The nanobody in this study covered a surface of a Neisseria DUF6984 family protein made largely of β-strands, with loops around the edges. Aliphatic and aromatic side chains lay there beside charged and polar ones. No binding was measured in a laboratory: every structure and outcome described here is a prediction.

Target sequence: MAHPRPLDEREQRLLAILTARIFPPYRHSNFRHCGLVLPLDDGGMGSLRFVCPDAAAEETGGILPVAEYQADDSDGIPVLATLYALSDGSLYEIGIWKADFQAVRDFPP

Starting nanobody sequence: QVQLVESGGGLVQPGGSLRLSCAASGFIIRLYGMSWVRQAPGEGFEWVSSISSGGKKFDGDSAKGRFTTSRDDAKNTLYLQMSNLQPEDTGVYYCATRAFHVSLGARLSWGQGTQVTVSS

Folding the sequences together gives this model.
Amino acid sequence: MAHPRPLDEREQRLLAILTARIFPPYRHSNFRHCGLVLPLDDGGMGSLRFVCPDAAAEETGGILPVAEYQADDSDGIPVLATLYALSDGSLYEIGIWKADFQAVRDFPP
Amino acid sequence: QVQLVESGGGLVQPGGSLRLSCAASGFIIRLYGMSWVRQAPGEGFEWVSSISSGGKKFDGDSAKGRFTTSRDDAKNTLYLQMSNLQPEDTGVYYCATRAFHVSLGARLSWGQGTQVTVSS
């Protein structure tokens, strides 16, 4: 069972890349997070859910894709990372998926 | 419940065209990446084409220059426009996405597929 943990160094770089690529409609938004994530059980793709230790926030609004980043895996298949946020500006998830849905081998940031 | 239903397959002559559809229900396709994959008889799955949540398109080597993925957000439907079809394109075509994960994590979802046959 995974426990909340801080983002590691690689995940921090990925988040920085994503926040630099916020889509135009959301560029004036102030997105926030508590520095903690839960790794998701996604078949080795590396998706992360943002968590806050004292949050009473429940998922009440829509989940919005607010940024994305892509690079090719070592086998030439694209891997995409999508940053999702709740409508209130809370970061929700970094969803990572490989275009053929196989496990990610070597996804750079 | 997430459901994907492919349609639009059929028999065409070499050089012909088809448009495949993938009707999605139980989720909003604009919020997720979507892929087309195919399987020829006796072979494994081959990635064909994808579209990201932001609308960016990615094509596999076999699709470049001939196939175009698109989506209609109002109809919650993904499309694959195929042109200049050749016998090597014969197979069952599936649309696929990462499933919604509420409490159980992400899961691959895909439909039953639609048959494309290219022959003289």
């Amino acid at each position: 069972m995974a426990h909340p943990r801080p983002l590691d160094e690689r995940e921090q770089r990925l988040l920085a890349i994503l926040t630099a690529r916020i889509f135009p409609p959301y560029r004036h938004s102030n997105f926030r997070h508590c520095g903690l994530v839960l790794p998701l059980d996604d078949g080795g793709m590396g998706s992360l859910r943002f968590v806050c230790p004292d949050a009473a926030a429940e998922e009440t609004g829509g989940i919005l894709p607010v940024a994305e980043y892509q690079a090719d895996d070592s086998d030439g298949i694209p891997v995409l990372a999508t940053l999702y946020a709740l409508s209130d500006g809370s970061l929700y998830e970094i969803g990572i998926w490989k275009a053929d849905f196989q496990a990610v081998r070597d996804f750079p940031p | 419940q997430v459901q994907l239903v492919e349609s639009g397959g059929g028999l065409v002559q070499p050089g012909g065209s088809l448009r495949l559809s993938c009707a999605a229900s139980g989720f909003i396709i604009r919020l997720y990446g979507m892929s087309w994959v195919r399987q020829a008889p006796g072979e494994g799955f081959e990635w064909v084409s994808s579209i990201s949540s932001g609308g960016k398109k990615f094509d596999g080597d076999s699709a470049k220059g001939r196939f175009t993925t698109s989506r209609d957000d109002a109809k919650n439907t993904l499309y694959l426009q195929m042109s200049n079809l050749q016998p090597e394109d014969t197979g069952v075509y599936y649309c696929a996405t990462r499933a919604f994960h509420v409490s159980l994590g992400a899961r691959l979802s895909w439909g039953q597929g639609t048959q494309v046959t290219v022959s003289s």

Nanobody residues are numbered sequentially along the chain, without an antibody numbering scheme. At the start, the binder's CDR1 reached the target's Pro65, Tyr84, Ala99 and Phe101, while CDR2 lay across Pro65, Glu68, Gln70, Pro78, Leu80 and Trp97. CDR3 met the target's Glu93 and Phe101, and the binder's framework residue Trp47 rested near Pro78 and Ala99. Each mutant was built on the best design so far and compared with it.

The first mutant combined p.Ser35Ile in CDR1 with p.Phe58Ile in CDR2, and it underperformed in silico. The binder's Ser35 had hydrogen-bonded to the backbone of the target's Ala99 and touched Phe101, while its Phe58 had lain against the target's Gln70 and Pro78. The mutant could not be placed reliably on the target. Losing a hydroxyl or introducing branched side chains might have been responsible, but the two substitutions could not be judged separately.

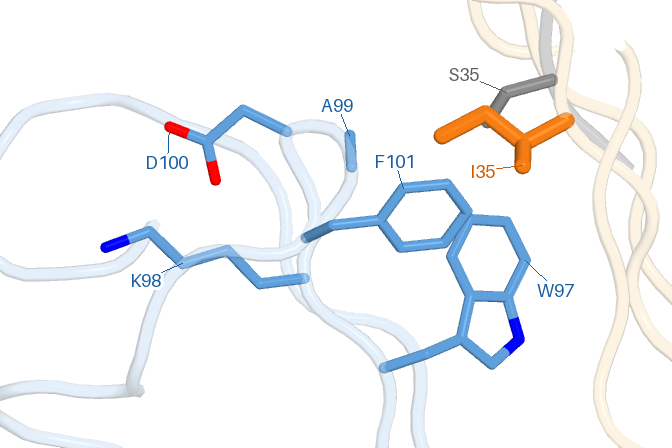
The p.Ser35Ile substitution near target Trp97, Ala99 and Phe101, with the old side chain gray, the new one orange and target residues blue. Dashes in these pictures mark polar contacts in a single prediction; the text goes by what most predictions agree on, which may be fewer bonds.

Pairing p.Gly33Trp in CDR1 with p.Ser52Leu in CDR2 was predicted to diminish binding. The binder's Gly33 had only grazed the target's Trp97, and its Ser52 had hydrogen-bonded to the target's Glu68 and touched Leu80. No dependable complex emerged. Both substitutions added bulk, and leucine cannot donate a side-chain hydrogen bond, so crowding and a lost polar contact were both plausible causes.

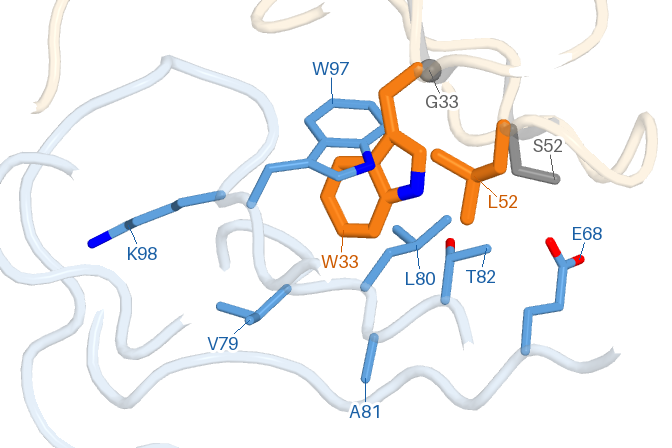
The p.Gly33Trp and p.Ser52Leu mutant laid onto the earlier design's pose, near target Glu68, Leu80 and Trp97.

The CDR1 substitution p.Tyr32Leu was predicted to be harmless but brought no gain, and it was not kept. Tyrosine and leucine alike made only glancing contact with the target's Tyr84, suggesting that the ring contributed little. Elsewhere, the binder's Ser53 and His101 gained backbone hydrogen bonds to the target's Glu68 and Arg49, respectively, while its Lys56 lost a hydrogen bond to the target's Gln70.

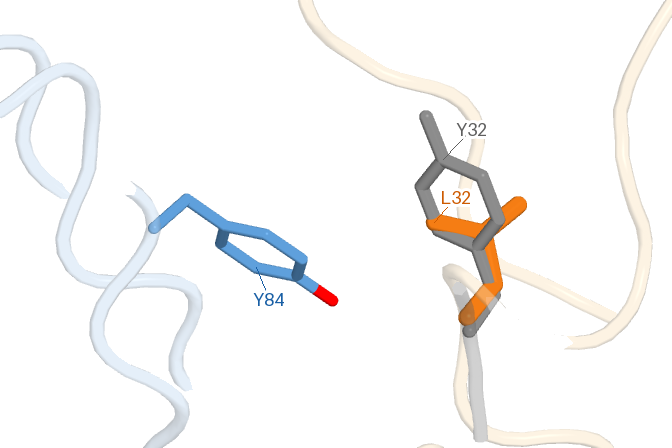
The p.Tyr32Leu substitution beside target Tyr84.

With p.Gly33Ile in CDR1, the predicted effect was positive, and this mutant became the best design so far. Glycine had hardly reached the target's Trp97, whereas isoleucine nestled against both Trp97 and Leu80. It probably filled an empty space over these hydrophobic residues. The binder's Val37 and Trp47 also gained contact with the target's Phe101 and Trp97, respectively. The improvement came despite the loss of hydrogen bonds from the binder's Ser35 and Lys56, and of the contact between its Trp47 and the target's Ile77.

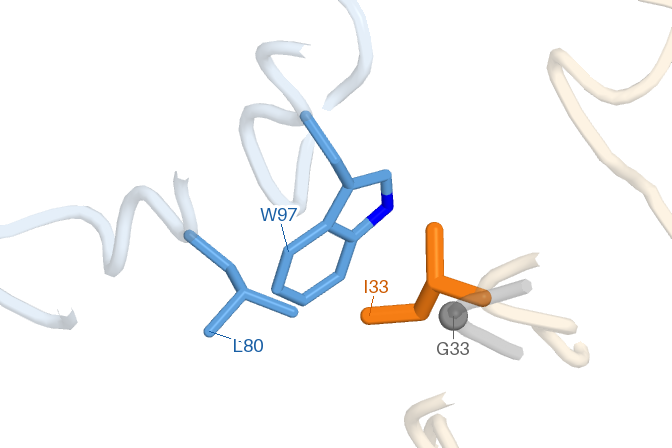
The p.Gly33Ile substitution beside target Leu80 and Trp97.

The mutant carrying p.Ser52Pro in CDR2 was expected to be a much weaker binder. Serine had hydrogen-bonded to the target's Glu68, and with proline the position of the nanobody became uncertain. Proline has neither a hydroxyl nor a backbone NH, and it restricts backbone shape, so it may have both removed the bond and distorted the loop.

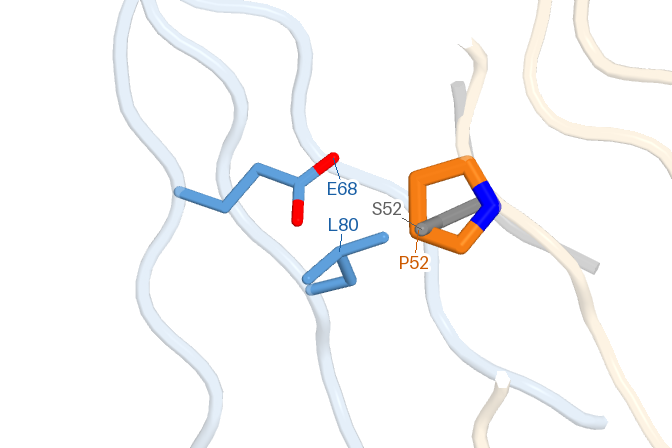
The p.Ser52Pro substitution near target Glu68 and Leu80.

In CDR3, p.Arg107Tyr made essentially no predicted difference and was set aside. Arginine had no consistent partner, while tyrosine leaned on the target's loop residues Leu40 and Asp42. Meanwhile, the binder's Arg98 left the target's Asp42 and Met45 for Ser47, Gly95 and a salt bridge with Glu93. The gains and losses may simply have cancelled out.

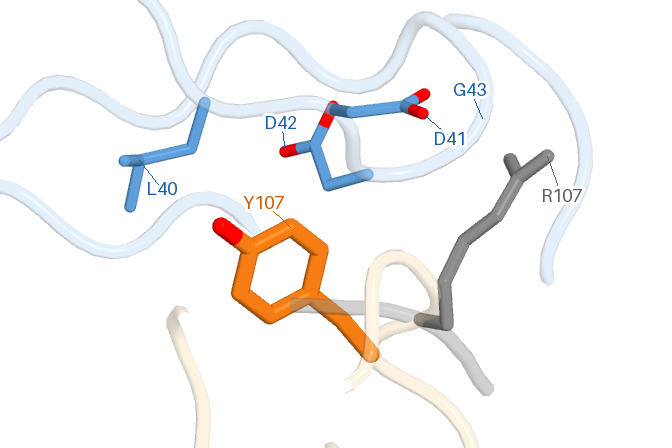
The p.Arg107Tyr substitution near target Leu40, Asp41 and Asp42.

The CDR2 substitution p.Ser53Thr was predicted to be harmful. Like serine, threonine touched the target's Pro65 and hydrogen-bonded to Glu68, and it added a backbone hydrogen bond to that glutamate. These contacts did not explain the decline, although the extra methyl group might have fitted awkwardly. Ser53 was retained.

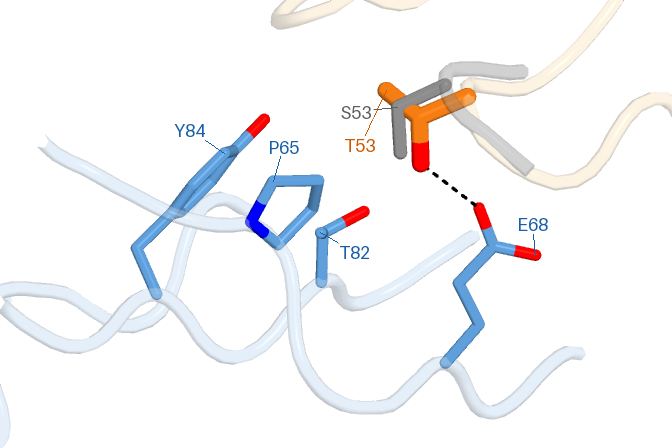
The p.Ser53Thr substitution near target Pro65, Glu68, Thr82 and Tyr84.

Next door in CDR2, p.Gly54Asn performed about as well in silico as the best design so far, which stayed in place. Asparagine preserved the backbone hydrogen bond to the target's Glu68 and also reached Phe23. A backbone bond needs no particular side chain, and asparagine can adopt some of the turn conformations typical of glycine, which may explain the tolerance.

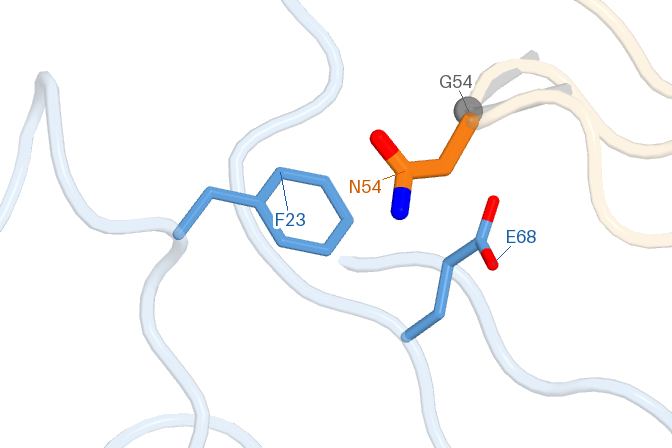
The p.Gly54Asn substitution near target Phe23 and Glu68.

The p.Phe58Leu substitution in CDR2 was predicted to boost binding and was carried forward alongside Ile33. Both side chains lay against the target's Gln70 and Trp97, so leucine stayed hydrophobic and kept the same partners with less bulk. The binder's Lys56 now rested on the target's Gln70, and its Arg98 traded the target's Asp42 and Met45 for a salt bridge with Glu93. A similar arginine shift had brought no net gain with p.Arg107Tyr, making a better local fit the more plausible explanation.

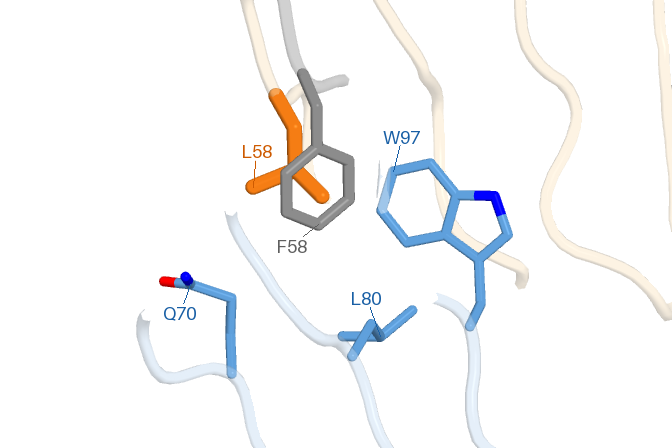
The p.Phe58Leu substitution near target Gln70, Leu80 and Trp97.

For p.Ile33Phe in CDR1 together with p.Ser52His in CDR2, the predicted effect was strongly negative. The binder's Ile33 had covered the target's Leu80 and Trp97, and its Ser52 had bonded to the target's Glu68. With rings at both positions, no trustworthy binding arrangement was found. Crowding seemed likely, as with the earlier substitutions at this pair, but neither ring could be blamed individually.

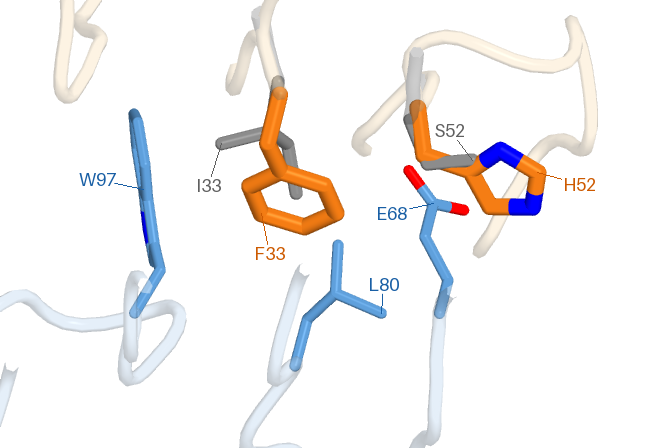
The p.Ile33Phe and p.Ser52His substitutions near target Glu68, Leu80 and Trp97.

A mutant joining p.Tyr32Leu in CDR1 to p.Ser50Asn in CDR2 underperformed badly in silico. The binder's Tyr32 had just brushed the target's Tyr84, while its Ser50 had sat against the target's Trp97. How the mutant would dock was unclear. Because Leu32 alone had been neutral in an earlier background, suspicion fell on Asn50, whose larger polar amide may have been hard to accommodate against the indole ring.

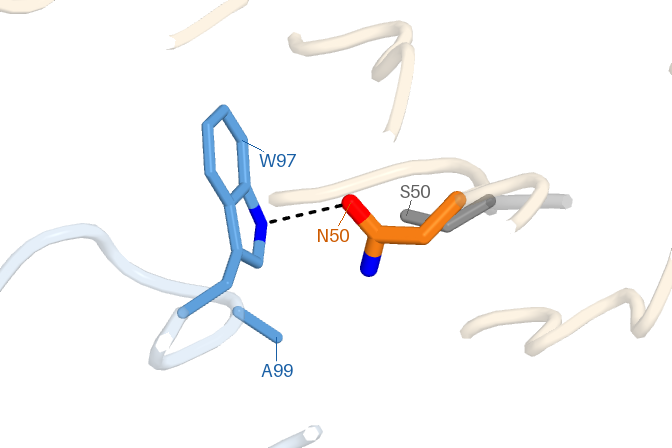
The p.Ser50Asn substitution near target Trp97 and Ala99.

Two CDR3 substitutions, p.Arg98Ile and p.Val102Gln, together outperformed the best design so far in silico by a wide margin, and both were kept. Position 98 gave up its salt bridge with the target's Glu93, and isoleucine settled against Met45 and Phe101. At position 102, valine's faint contact with the target's Arg49 gave way to glutamine resting on Thr60. The binder's Ser35 also gained a hydrogen bond to the target's Trp97, while its Val37 lost touch with the target's Phe101. Burying nonpolar surface may have been worth more than the salt bridge, though the credit belonged to the pair.

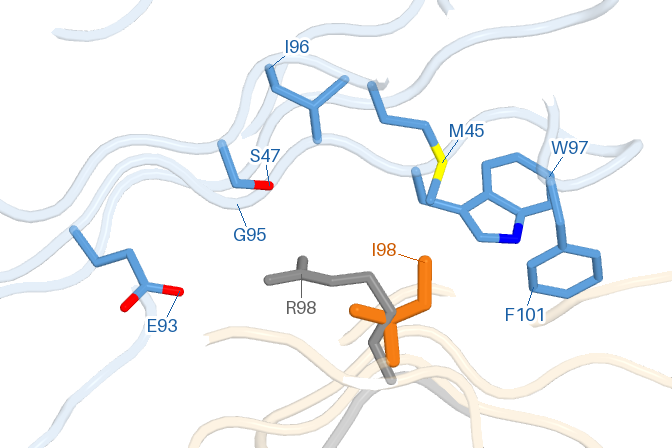
The p.Arg98Ile substitution near target Met45, Glu93, Trp97 and Phe101.

Restoring arginine through p.Ile98Arg, combined with p.Phe100Val in the same loop, was predicted to be very harmful. Where isoleucine had touched the target's Met45 and Phe101, arginine contacted Asp42, Met45 and Trp97 and hydrogen-bonded to the Asp42 backbone. The binder's Phe100 had lain against the target's Glu93, but valine found no lasting partner. The target's Trp97 also lost the binder's Trp47, Ser50 and Leu58, while gaining its Leu108. The result was consistent with a preference for Ile98, but removing the ring at position 100 could equally have mattered.

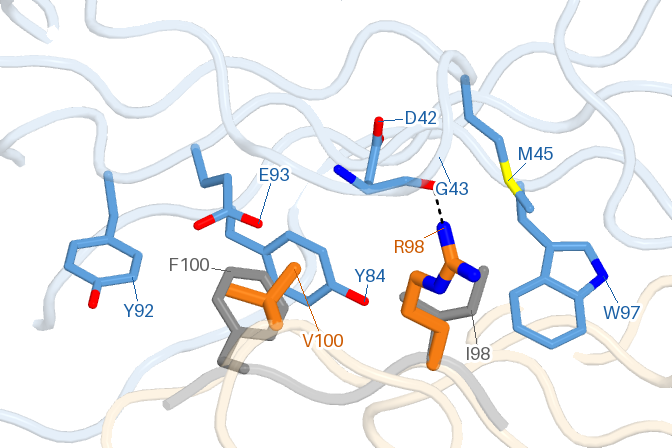
The p.Ile98Arg and p.Phe100Val substitutions near target Asp42, Met45, Glu93 and Trp97.

With p.Ser35Met in CDR1, the nanobody was expected to be a weaker binder. Methionine exchanged serine's hydrogen bond to the target's Trp97 for nonpolar contact with Trp97 and Phe101. Although the binder's Ser52 and Phe100 picked up the target's Leu80 and Ser47, respectively, its Ile98 lost the target's Met45. A small polar residue seemed to suit this spot better, perhaps because a longer chain displaced its neighbours.

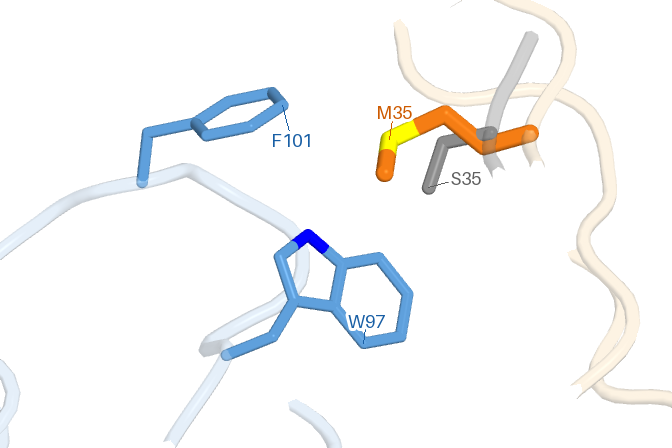
The p.Ser35Met substitution beside target Trp97 and Phe101.

Combining p.Ser53Trp in CDR2 with p.Leu108Gly in CDR3 was predicted to diminish binding sharply. The binder's Ser53 had touched the target's Pro65, and its Leu108 had touched the target's Phe101. The mutant yielded no convincing complex. Tryptophan may have overfilled a site where even threonine was unfavorable, and glycine removed a hydrophobic side chain, so either could have caused the decline.

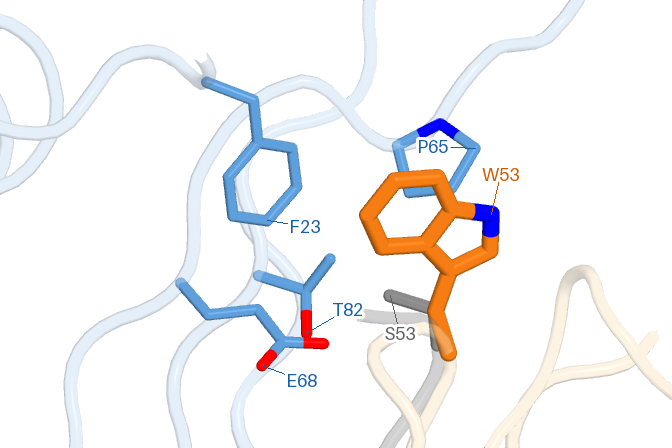
The p.Ser53Trp substitution near target Phe23, Pro65, Glu68 and Thr82.

In CDR1, p.Leu31Arg had a large negative predicted effect. The backbone hydrogen bond to the target's Tyr84 survived, but the side chain left Pro65 to lie against Ile63 and hydrogen-bond to its backbone. The bond between the binder's Ser35 and the target's Trp97 also disappeared. The new polar contact apparently could not replace leucine's close nonpolar fit against the proline.

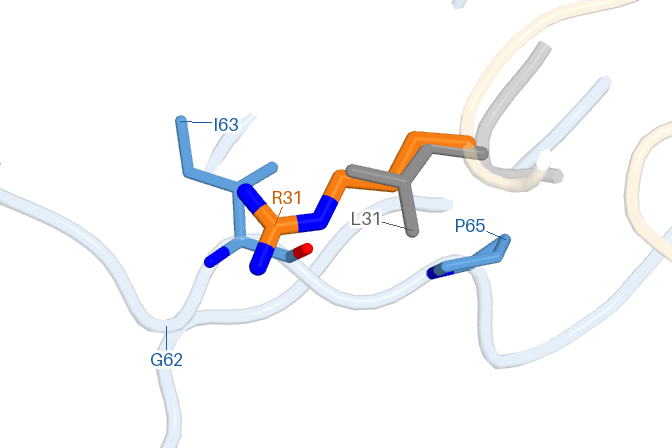
The p.Leu31Arg substitution near target Gly62, Ile63 and Pro65.

The p.Ser52Asp mutant in CDR2 fell far behind the best design so far in silico. Serine had hydrogen-bonded to the target's Glu68, and with aspartate the interface could not be modelled with any certainty. Aspartate would put a negative charge beside the glutamate while removing the donor. Together with the proline result, this pointed to the value of the serine hydroxyl.

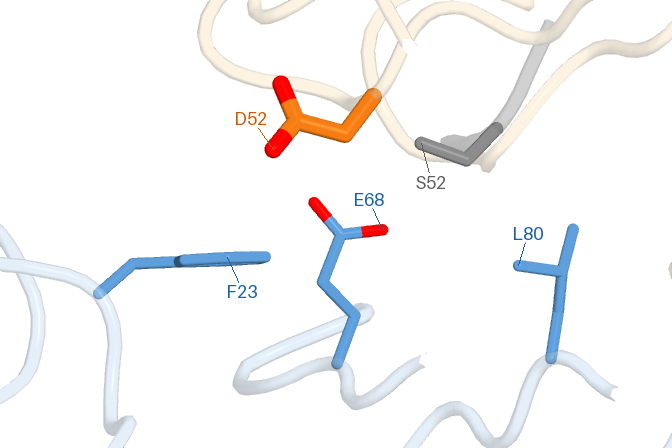
The p.Ser52Asp substitution near target Phe23, Glu68 and Leu80.

The CDR1 substitution p.Leu31Tyr was predicted to diminish binding, though less severely than arginine had. Tyrosine kept the contact with the target's Pro65 and the backbone hydrogen bond to Tyr84, and it also reached Leu64. The contacts alone did not account for the loss, but leucine's compact shape may have fitted better than either larger side chain.

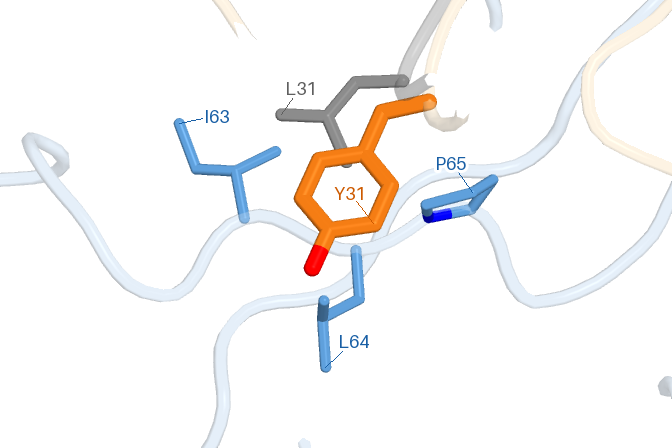
The p.Leu31Tyr substitution near target Ile63, Leu64 and Pro65.

The best design overall carried p.Gly33Ile, p.Phe58Leu, p.Arg98Ile and p.Val102Gln. Its interface was modelled with confidence, and it was expected to be a much stronger binder than the starting nanobody.

Final nanobody sequence: QVQLVESGGGLVQPGGSLRLSCAASGFIIRLYIMSWVRQAPGEGFEWVSSISSGGKKLDGDSAKGRFTTSRDDAKNTLYLQMSNLQPEDTGVYYCATIAFHQSLGARLSWGQGTQVTVSS

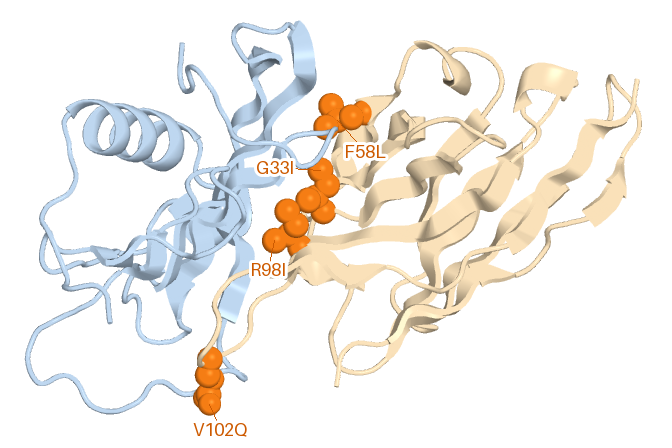
The whole final complex, with the target pale blue, the binder pale orange and side chains that differ from the start as orange spheres.

For this target, the predictions favored medium-sized aliphatic side chains over the hydrophobic surface. These were the binder's Ile33 against the target's Leu80 and Trp97, its Leu58 against Gln70 and Trp97, and its Leu31 against Pro65. The binder's Ile98, against the target's Met45 and Phe101, was favored in partnership with its Gln102, against the target's Thr60. The binder's Trp47, Phe100 and Leu108 completed the cover, though none was tested alone.

Between these contacts, the predictions favored small serines on the binder: Ser52 bonding to the target's Glu68, Ser35 bonding to Trp97, Ser53 beside Pro65 and probably Ser50 against Trp97. Binder positions 32, 54 and 107 tolerated the substitutions tried. The predictions argued against proline or a negative charge at binder position 52, larger residues at 31, 35 or 53, and enlarging 33 and 52 together. They also gave no reason to add contacts for their own sake, since several mutants gained new ones without improving.